# Fitting a minibinder to a mixed nonpolar and acidic surface

The site considered here, on a nucleotidyltransferase substrate binding protein like protein from Eubacteriales, poses a problem of mixed chemistry. Leucines and isoleucines lie among acidic side chains, histidines and the backbone of a loop. A binder has to cover the nonpolar surface while leaving the polar groups either hydrogen-bonded or open to water.

Target sequence: MLYNSIAERFCDIHKCTEMKVGCRKMNNCDTRFQFFVSSLEKLKDGVSKFNEENDLLRDGLIQRFETAFELAWKNLNECIIDEGVIGHKSPKSVVSESFSLGILHDEVWYSMLNDRNAIENIYDEQLSQKICNNIVKKYVYALEDVKELFQARVMHHQSVA

Starting minibinder, 63 residues: SPLSLRELGRLHSLFMYLEREIGMTADEAIEIVADLIDDPESREAFRIAFRALARRRERRAAQ

Structure prediction before any mutation:
Amino acid sequence: MLYNSIAERFCDIHKCTEMKVGCRKMNNCDTRFQFFVSSLEKLKDGVSKFNEENDLLRDGLIQRFETAFELAWKNLNECIIDEGVIGHKSPKSVVSESFSLGILHDEVWYSMLNDRNAIENIYDEQLSQKICNNIVKKYVYALEDVKELFQARVMHHQSVA
Amino acid sequence: SPLSLRELGRLHSLFMYLEREIGMTADEAIEIVADLIDDPESREAFRIAFRALARRRERRAAQ
Repeated sequence: MLYNSIAERFCDIHKCTEMKVGCRKMNNCDTRFQFFVSSLEKLKDGVSKFNEENDLLRDGLIQRFETAFELAWKNLNECIIDEGVIGHKSPKSVVSESFSLGILHDEVWYSMLNDRNAIENIYDEQLSQKICNNIVKKYVYALEDVKELFQARVMHHQSVA
Repeated sequence: SPLSLRELGRLHSLFMYLEREIGMTADEAIEIVADLIDDPESREAFRIAFRALARRRERRAAQ
């Protein structure tokens, strides 16, 4: 049962955040990054199967983009917090700080912010098609790039000694 | 020690400068920037990540 497994993992994360700082640091980054990687793989699968004339495929692609984008900016925010910077509550402020730090260089991230905001009121097939085209041509690659940047930071390596 | 986010941001900015302003190939720029990283694990992780970035951009530009 997928729901129970997710609840158990969130319970473990919650316990870890109440533990001493060192333990929390080692565990949380791996888990949230793996959720992002999984979401990005689902998005890439959606891109590979995409047919713009099929409204169900459009809806599915948009949902997968929403998830991957959310996990990307939340992972960026955790990295910002790890630097001792006050964390941000919005994707716009996280993206802006990421540009300021030199992590992001591609203006497509502002286009993603705009389209993510537009999704909340998507009633127009033309807008849906435009957003899907942007996901397929630009956004999936920008999300893959930020995955590589996360991987360029050395992953947690537990020292036994 | 692992790269901080600030260190990664500066290294990424240097990579972009070497490639765009100096005109180096991505592979040349990657090696120059990687040499600034003291920790061998971080250095290799940087190479792997930025080679993937470069190859993706090259594939898209060929389309």

The binder initially uses helix 1 to engage the target around E83 and the loop carrying I103 and H105, while helix 3 lies along the target's helical stretch from K137 to A152. All structures and effects on binding described here come from computation, and none has been measured experimentally. Each design is made from, and compared with, the best one so far, called the reference.

## Nonpolar contacts of helices 1 and 3

The first mutation is L5K. Binder L5, at the start of helix 1, nestles among target C79, I80, E83, L101 and I103, and its backbone hydrogen-bonds to E83. The mutation is predicted to weaken binding greatly. No reliable bound arrangement emerges, plausibly because burying a charge in this largely nonpolar pocket is costly, even with a glutamate nearby.

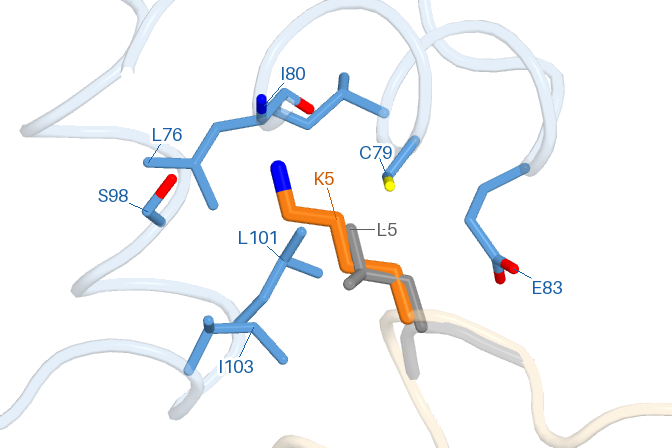
L5K overlaid on the reference pose, with the old side chain in gray, the new one in orange, and target residues including C79, I80, E83, L101 and I103 in blue. The close-ups each come from a single predicted structure, whose polar contacts are dashed; the text goes by what most predictions agree on, which may be fewer bonds.

L5V puts a smaller nonpolar residue into the same pocket. This design is far less likely to bind, by the model. Valine keeps the backbone bond and reaches target R153 but loses I80 and L101, while binder A49 parts from target A152. Nonpolar character alone thus seems insufficient, and the pocket probably needs the reach of leucine.

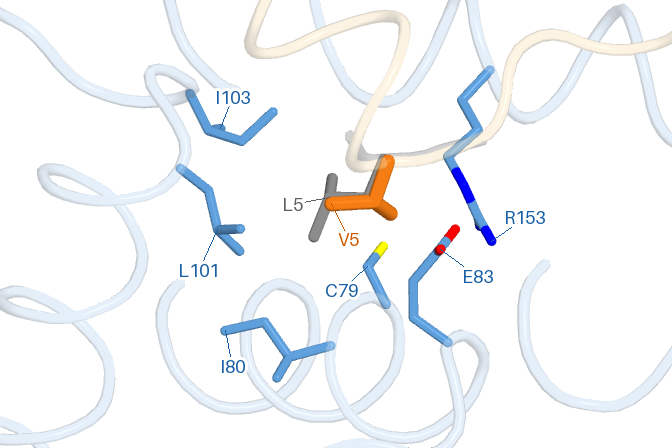
L5V among target C79, I80, E83, L101, I103 and R153.

On helix 3, A49Y replaces an alanine that rests against target E148 and A152. It is expected to reduce affinity sharply. The binder can no longer be placed with confidence, which suggests that the helices approach too closely here to admit an aromatic ring.

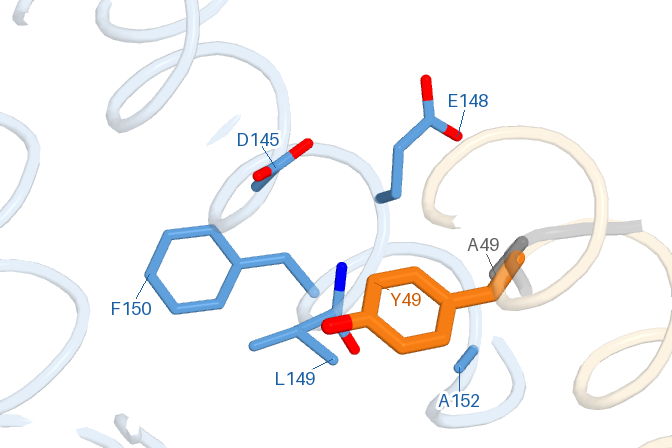
A49Y overlaid on the reference pose, near target D145, E148, L149 and A152.

## The interface margins and the binder's body

The next design combines S4T+M16L+I32R. Binder S4, in the N-terminal loop, only grazes target E83 and R153; M16, on helix 1, leans on target H105; and I32, on helix 2, has no consistent contact with the target. Together the mutations are predicted to strengthen binding, and this design becomes the reference.

T4 and L16 keep their predecessors' contacts, and R32 remains unengaged. The binder shifts, however, bringing its Y17 against target I6 and its E41 against target H156. The new seating may contribute, but the gain cannot be assigned to any one mutation.

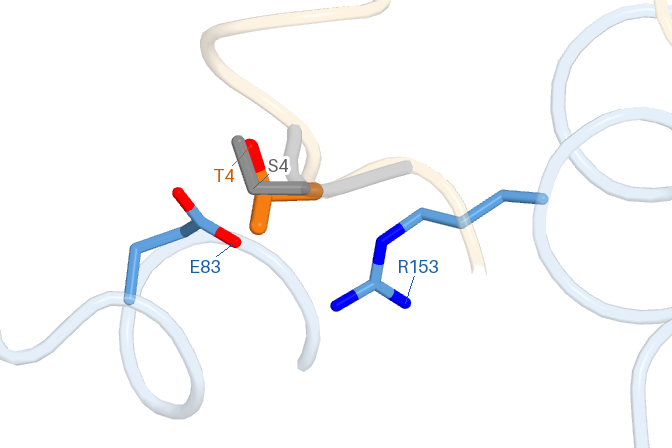
S4T beside target E83 and R153, with the earlier binder overlaid on the new pose.

F46L shrinks a helix 3 residue that makes no lasting contact with the target. The mutation is predicted to be helpful and is carried forward. L46 also stays off the target, and the pose moves again, separating binder L14, Y17 and E41 from target F10, I6 and H156, respectively. These contacts do not explain the improvement, although altered packing within the binder is one possibility.

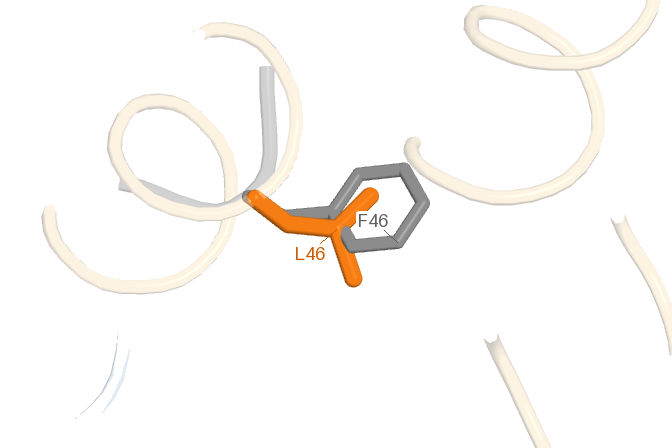
F46L, with no target residue close enough to be drawn.

## Helix 1 against the target loop

In the reference, binder H12 hydrogen-bonds to the backbone of target G102 and I103 and lies against H105. The mutation H12Y is expected to reduce affinity. Tyrosine retains the H105 contact but not the hydrogen bonds. As the binder shifts, its L5 exchanges target I80 and E83 for L149, F150 and R153, and its L3 loses a backbone bond to R153. The compact histidine ring probably positions polar atoms for the loop in a way that the longer phenol cannot.

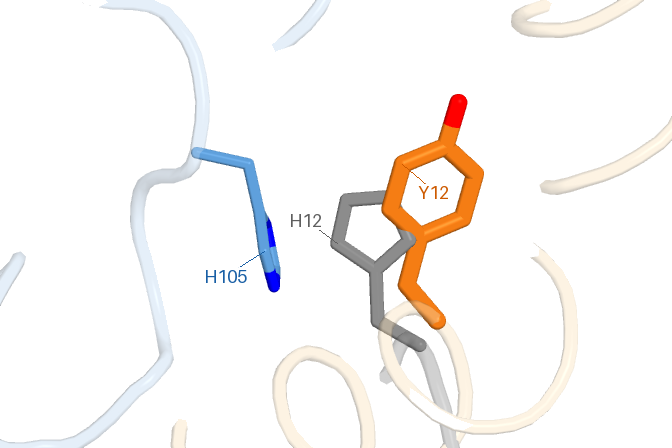
H12Y beside target H105, with the earlier binder overlaid on the new pose.

One helical turn along, L16Q substitutes an amide for the leucine that covers target H105. By the model, the resulting design is much less likely to bind. Glutamine only brushes H105, binder L5 slides from target I80 and E83 toward L149 and F150, and the bond from binder L3 to target R153 disappears. A likely reading is that the H105 ring is better met by a nonpolar side chain than by one that favors water.

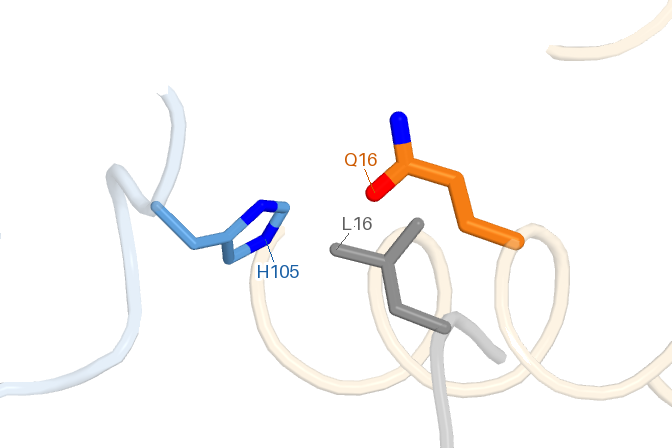
L16Q next to target H105.

## The ends of the binding helices

E41T alters a glutamate early in helix 3 that makes only glancing contact with target H156. It is predicted to be harmful. Threonine skims target H156 and S159, and binder L3 loses its backbone bond to target R153. Such light local contacts leave the cause unclear, though the lost charge or threonine's lower helix propensity could matter.

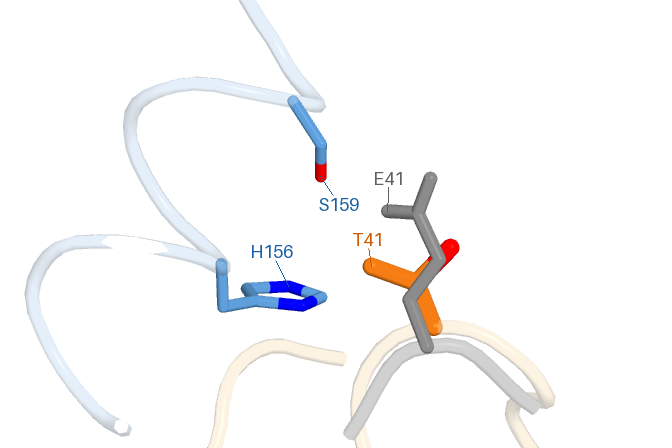
E41T near target H156 and S159.

R6P falls in the first turn of helix 1, where the backbone of binder R6 hydrogen-bonds to target E83. A large reduction in affinity is expected, and the model finds no dependable pose. Proline lacks an amide hydrogen, so it probably removes the donor through which this helix end holds the glutamate.

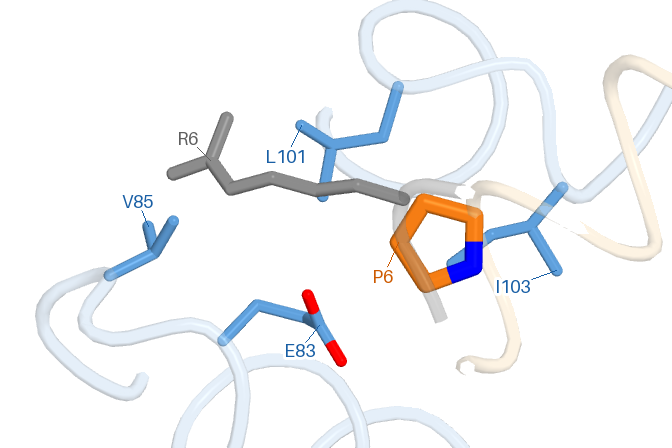
R6P with target E83, V85, L101 and I103.

At the far end of helix 3, R60K replaces an arginine that hydrogen-bonds to the backbone of target K137 and rests on Y141. The mutation is predicted to weaken binding. Lysine keeps no steady hold on the target, although binder L53 gains contact with target L149. Since the charge is unchanged, the loss points to arginine's flat guanidinium group, which can lie on a ring while donating hydrogen bonds.

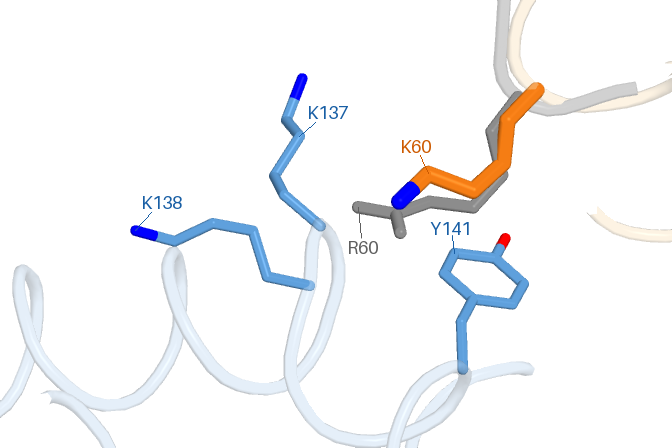
R60K near target K137, K138 and Y141.

R6L returns to the binder arginine whose backbone bonds to target E83. This mutation is predicted to be harmless but offers no clear gain, so the reference stands. Leucine preserves the bond and adds contacts with target E83 and L101. Set beside the proline result, this suggests that position 6 matters mainly for its backbone. Binder L5 also loses packing against target I80 and E83, and binder L3 its bond to target R153, so those losses alone need not account for the outcomes of H12Y and L16Q.

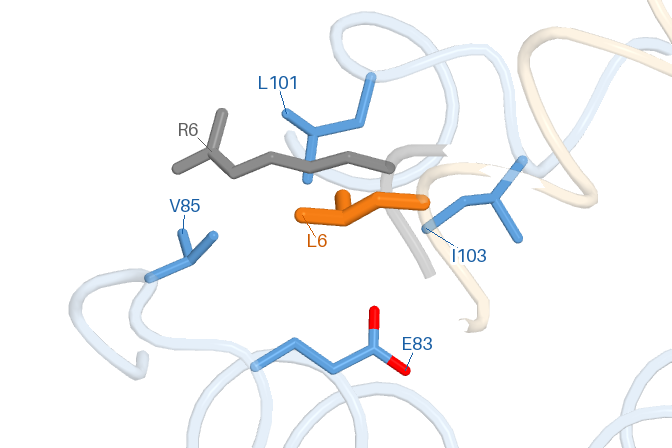
R6L with target E83, V85, L101 and I103.

## The middle of helix 3 and the N-terminal loop

L53I moves the branch point of a binder side chain that lies against target D145 and E148. It is expected to enhance affinity, and the design becomes the new reference. Isoleucine keeps those neighbors and adds target L149, while binder L3 and L8 give up their respective hydrogen bond and packing with target R153. Its shape may fit more snugly against the nonpolar surface beside the acidic residues.

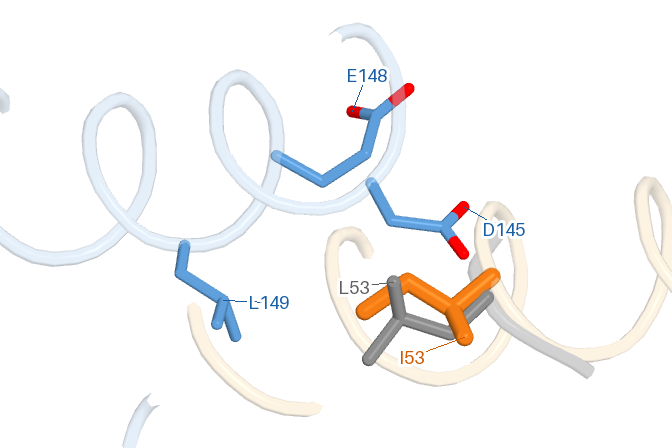
L53I against target D145, E148 and L149.

In the N-terminal loop, binder L3 now sits only loosely by target R153 and H156. With L3Q, the design is less likely to bind, by the model. Glutamine contacts H156 and forms a backbone hydrogen bond to it, but the binder shifts. Its L5 leaves target I80 for L149 and F150, and its L8 loses target I103 and L149. The new peripheral bond apparently fails to repay the disturbed nonpolar packing.

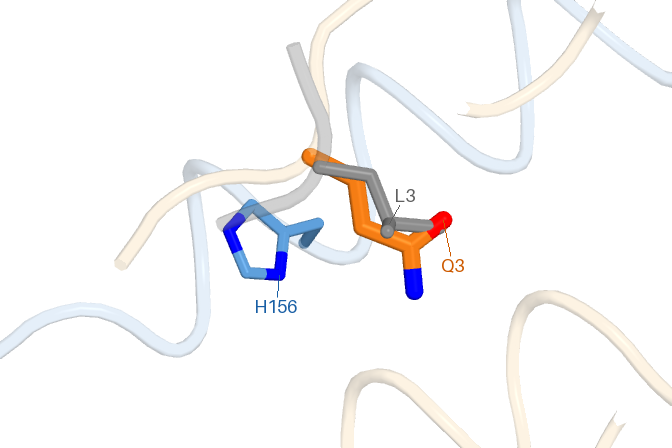
L3Q beside target H156.

I53F places an aromatic ring where the binder's isoleucine meets target D145, E148 and L149. The mutation is predicted to be very harmful. Phenylalanine touches the same residues, yet the pose changes, again pulling binder L5 from target I80 and binder L8 from target I103 and L149. Extra bulk on helix 3 probably unseats helix 1, so an unchanged set of local neighbors can conceal a poorer overall fit.

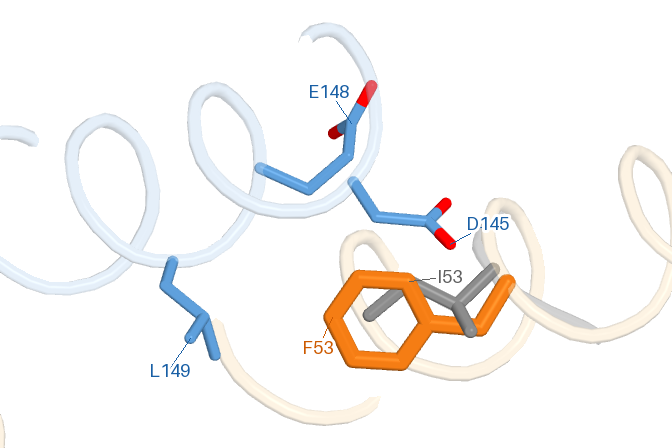
I53F against target D145, E148 and L149.

## Contacts with target H156 and H105

S1L changes the binder's first residue, which lightly touches target H156. Affinity is expected to stay about the same, and the mutation is not kept. L1 forms a backbone hydrogen bond to H156, but such a bond at a presumably mobile, solvated chain end may be worth little.

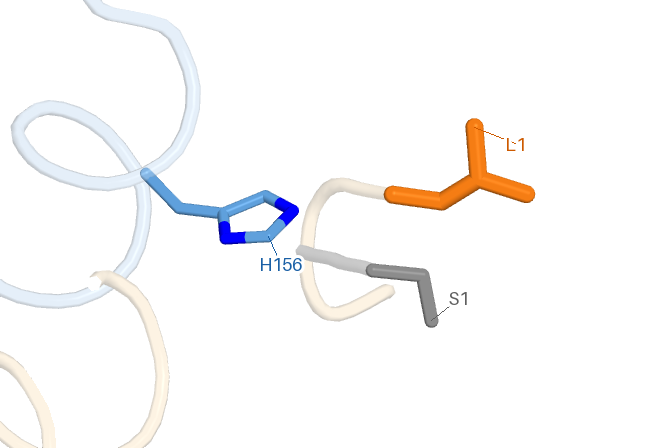
S1L near target H156.

P2Y replaces the adjacent binder proline, which rests on target H156. It is predicted neither to strengthen nor to weaken binding appreciably, leaving the reference in place. Tyrosine maintains the contact and adds a backbone bond to H156, again suggesting that extra interactions at this edge contribute little.

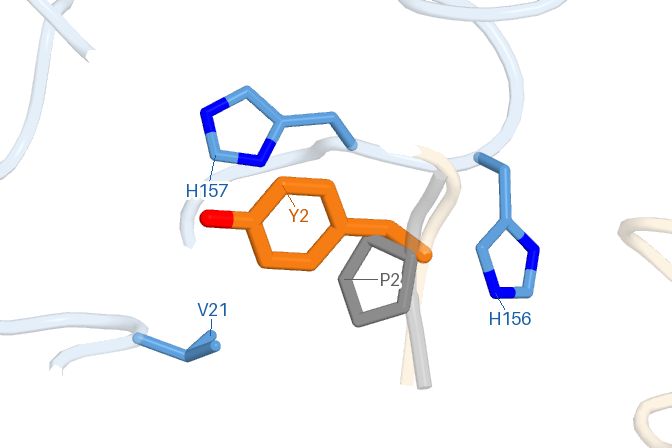
P2Y near target V21, H156 and H157, with the earlier binder overlaid on the new pose.

L16I exchanges the binder leucine on target H105 for its isomer. By the model, the design is about as likely to bind as the reference, which retains leucine. Isoleucine preserves the H105 contact. Taken with L16Q, this implies that nonpolar character matters more here than exact branching.

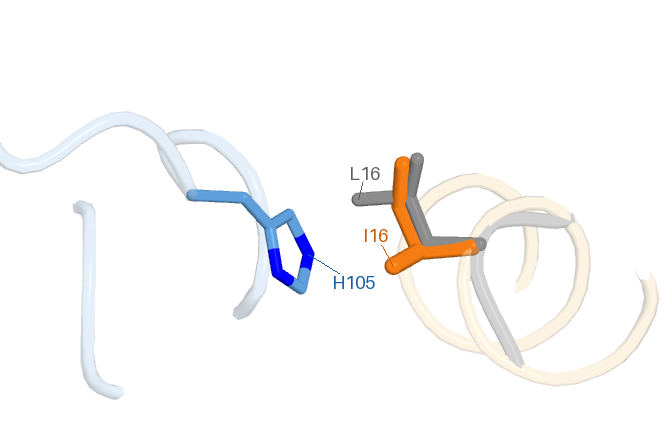
L16I beside target H105, with the earlier binder overlaid on the new pose.

## The interface as a whole

The best design carries S4T+M16L+I32R+F46L+L53I. It is predicted to bind far more strongly than the starting design, and its interface is modelled with confidence.

Final sequence: SPLTLRELGRLHSLFLYLEREIGMTADEAIERVADLIDDPESREALRIAFRAIARRRERRAAQ

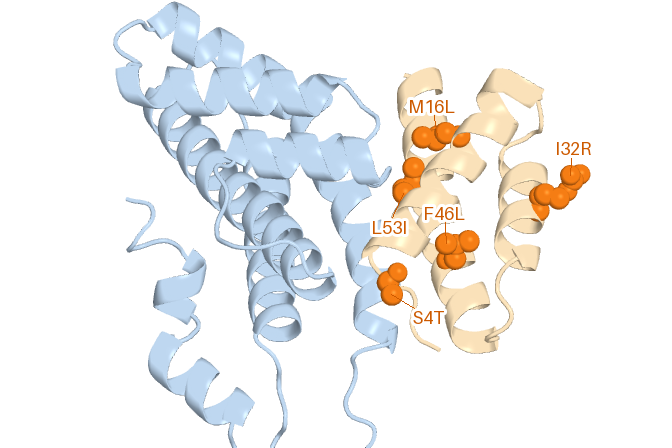
The final complex, with the target in pale blue, the binder in pale orange and the side chains that differ from the start as orange spheres.

On helix 1, the predictions favor leucine at position 5 for the pocket formed by target C79, I80 and I103, with the backbone at positions 5 and 6 free to hydrogen-bond to target E83. They also favor histidine at 12 for the target loop's backbone and a nonpolar residue, such as leucine or isoleucine, at 16 for target H105.

On helix 3, they favor a small residue at 49, isoleucine at 53 against target L149, and arginine at 60 for target K137 and Y141. Leucine at 46 and glutamate at 41 are also preferred, for less evident reasons. Binder R56 forms modelled salt bridges with target E144, D145 and E148, though no mutation tests their value.

The changes to avoid, by these predictions, are a charged or shorter side chain at 5, proline at 6, tyrosine at 12, glutamine at 3 or 16, aromatic bulk at 49 or 53, and lysine at 60. Added bonds from the binder's N-terminus to target H156 bring no predicted benefit, and the target appears to care more that both helices sit closely against it.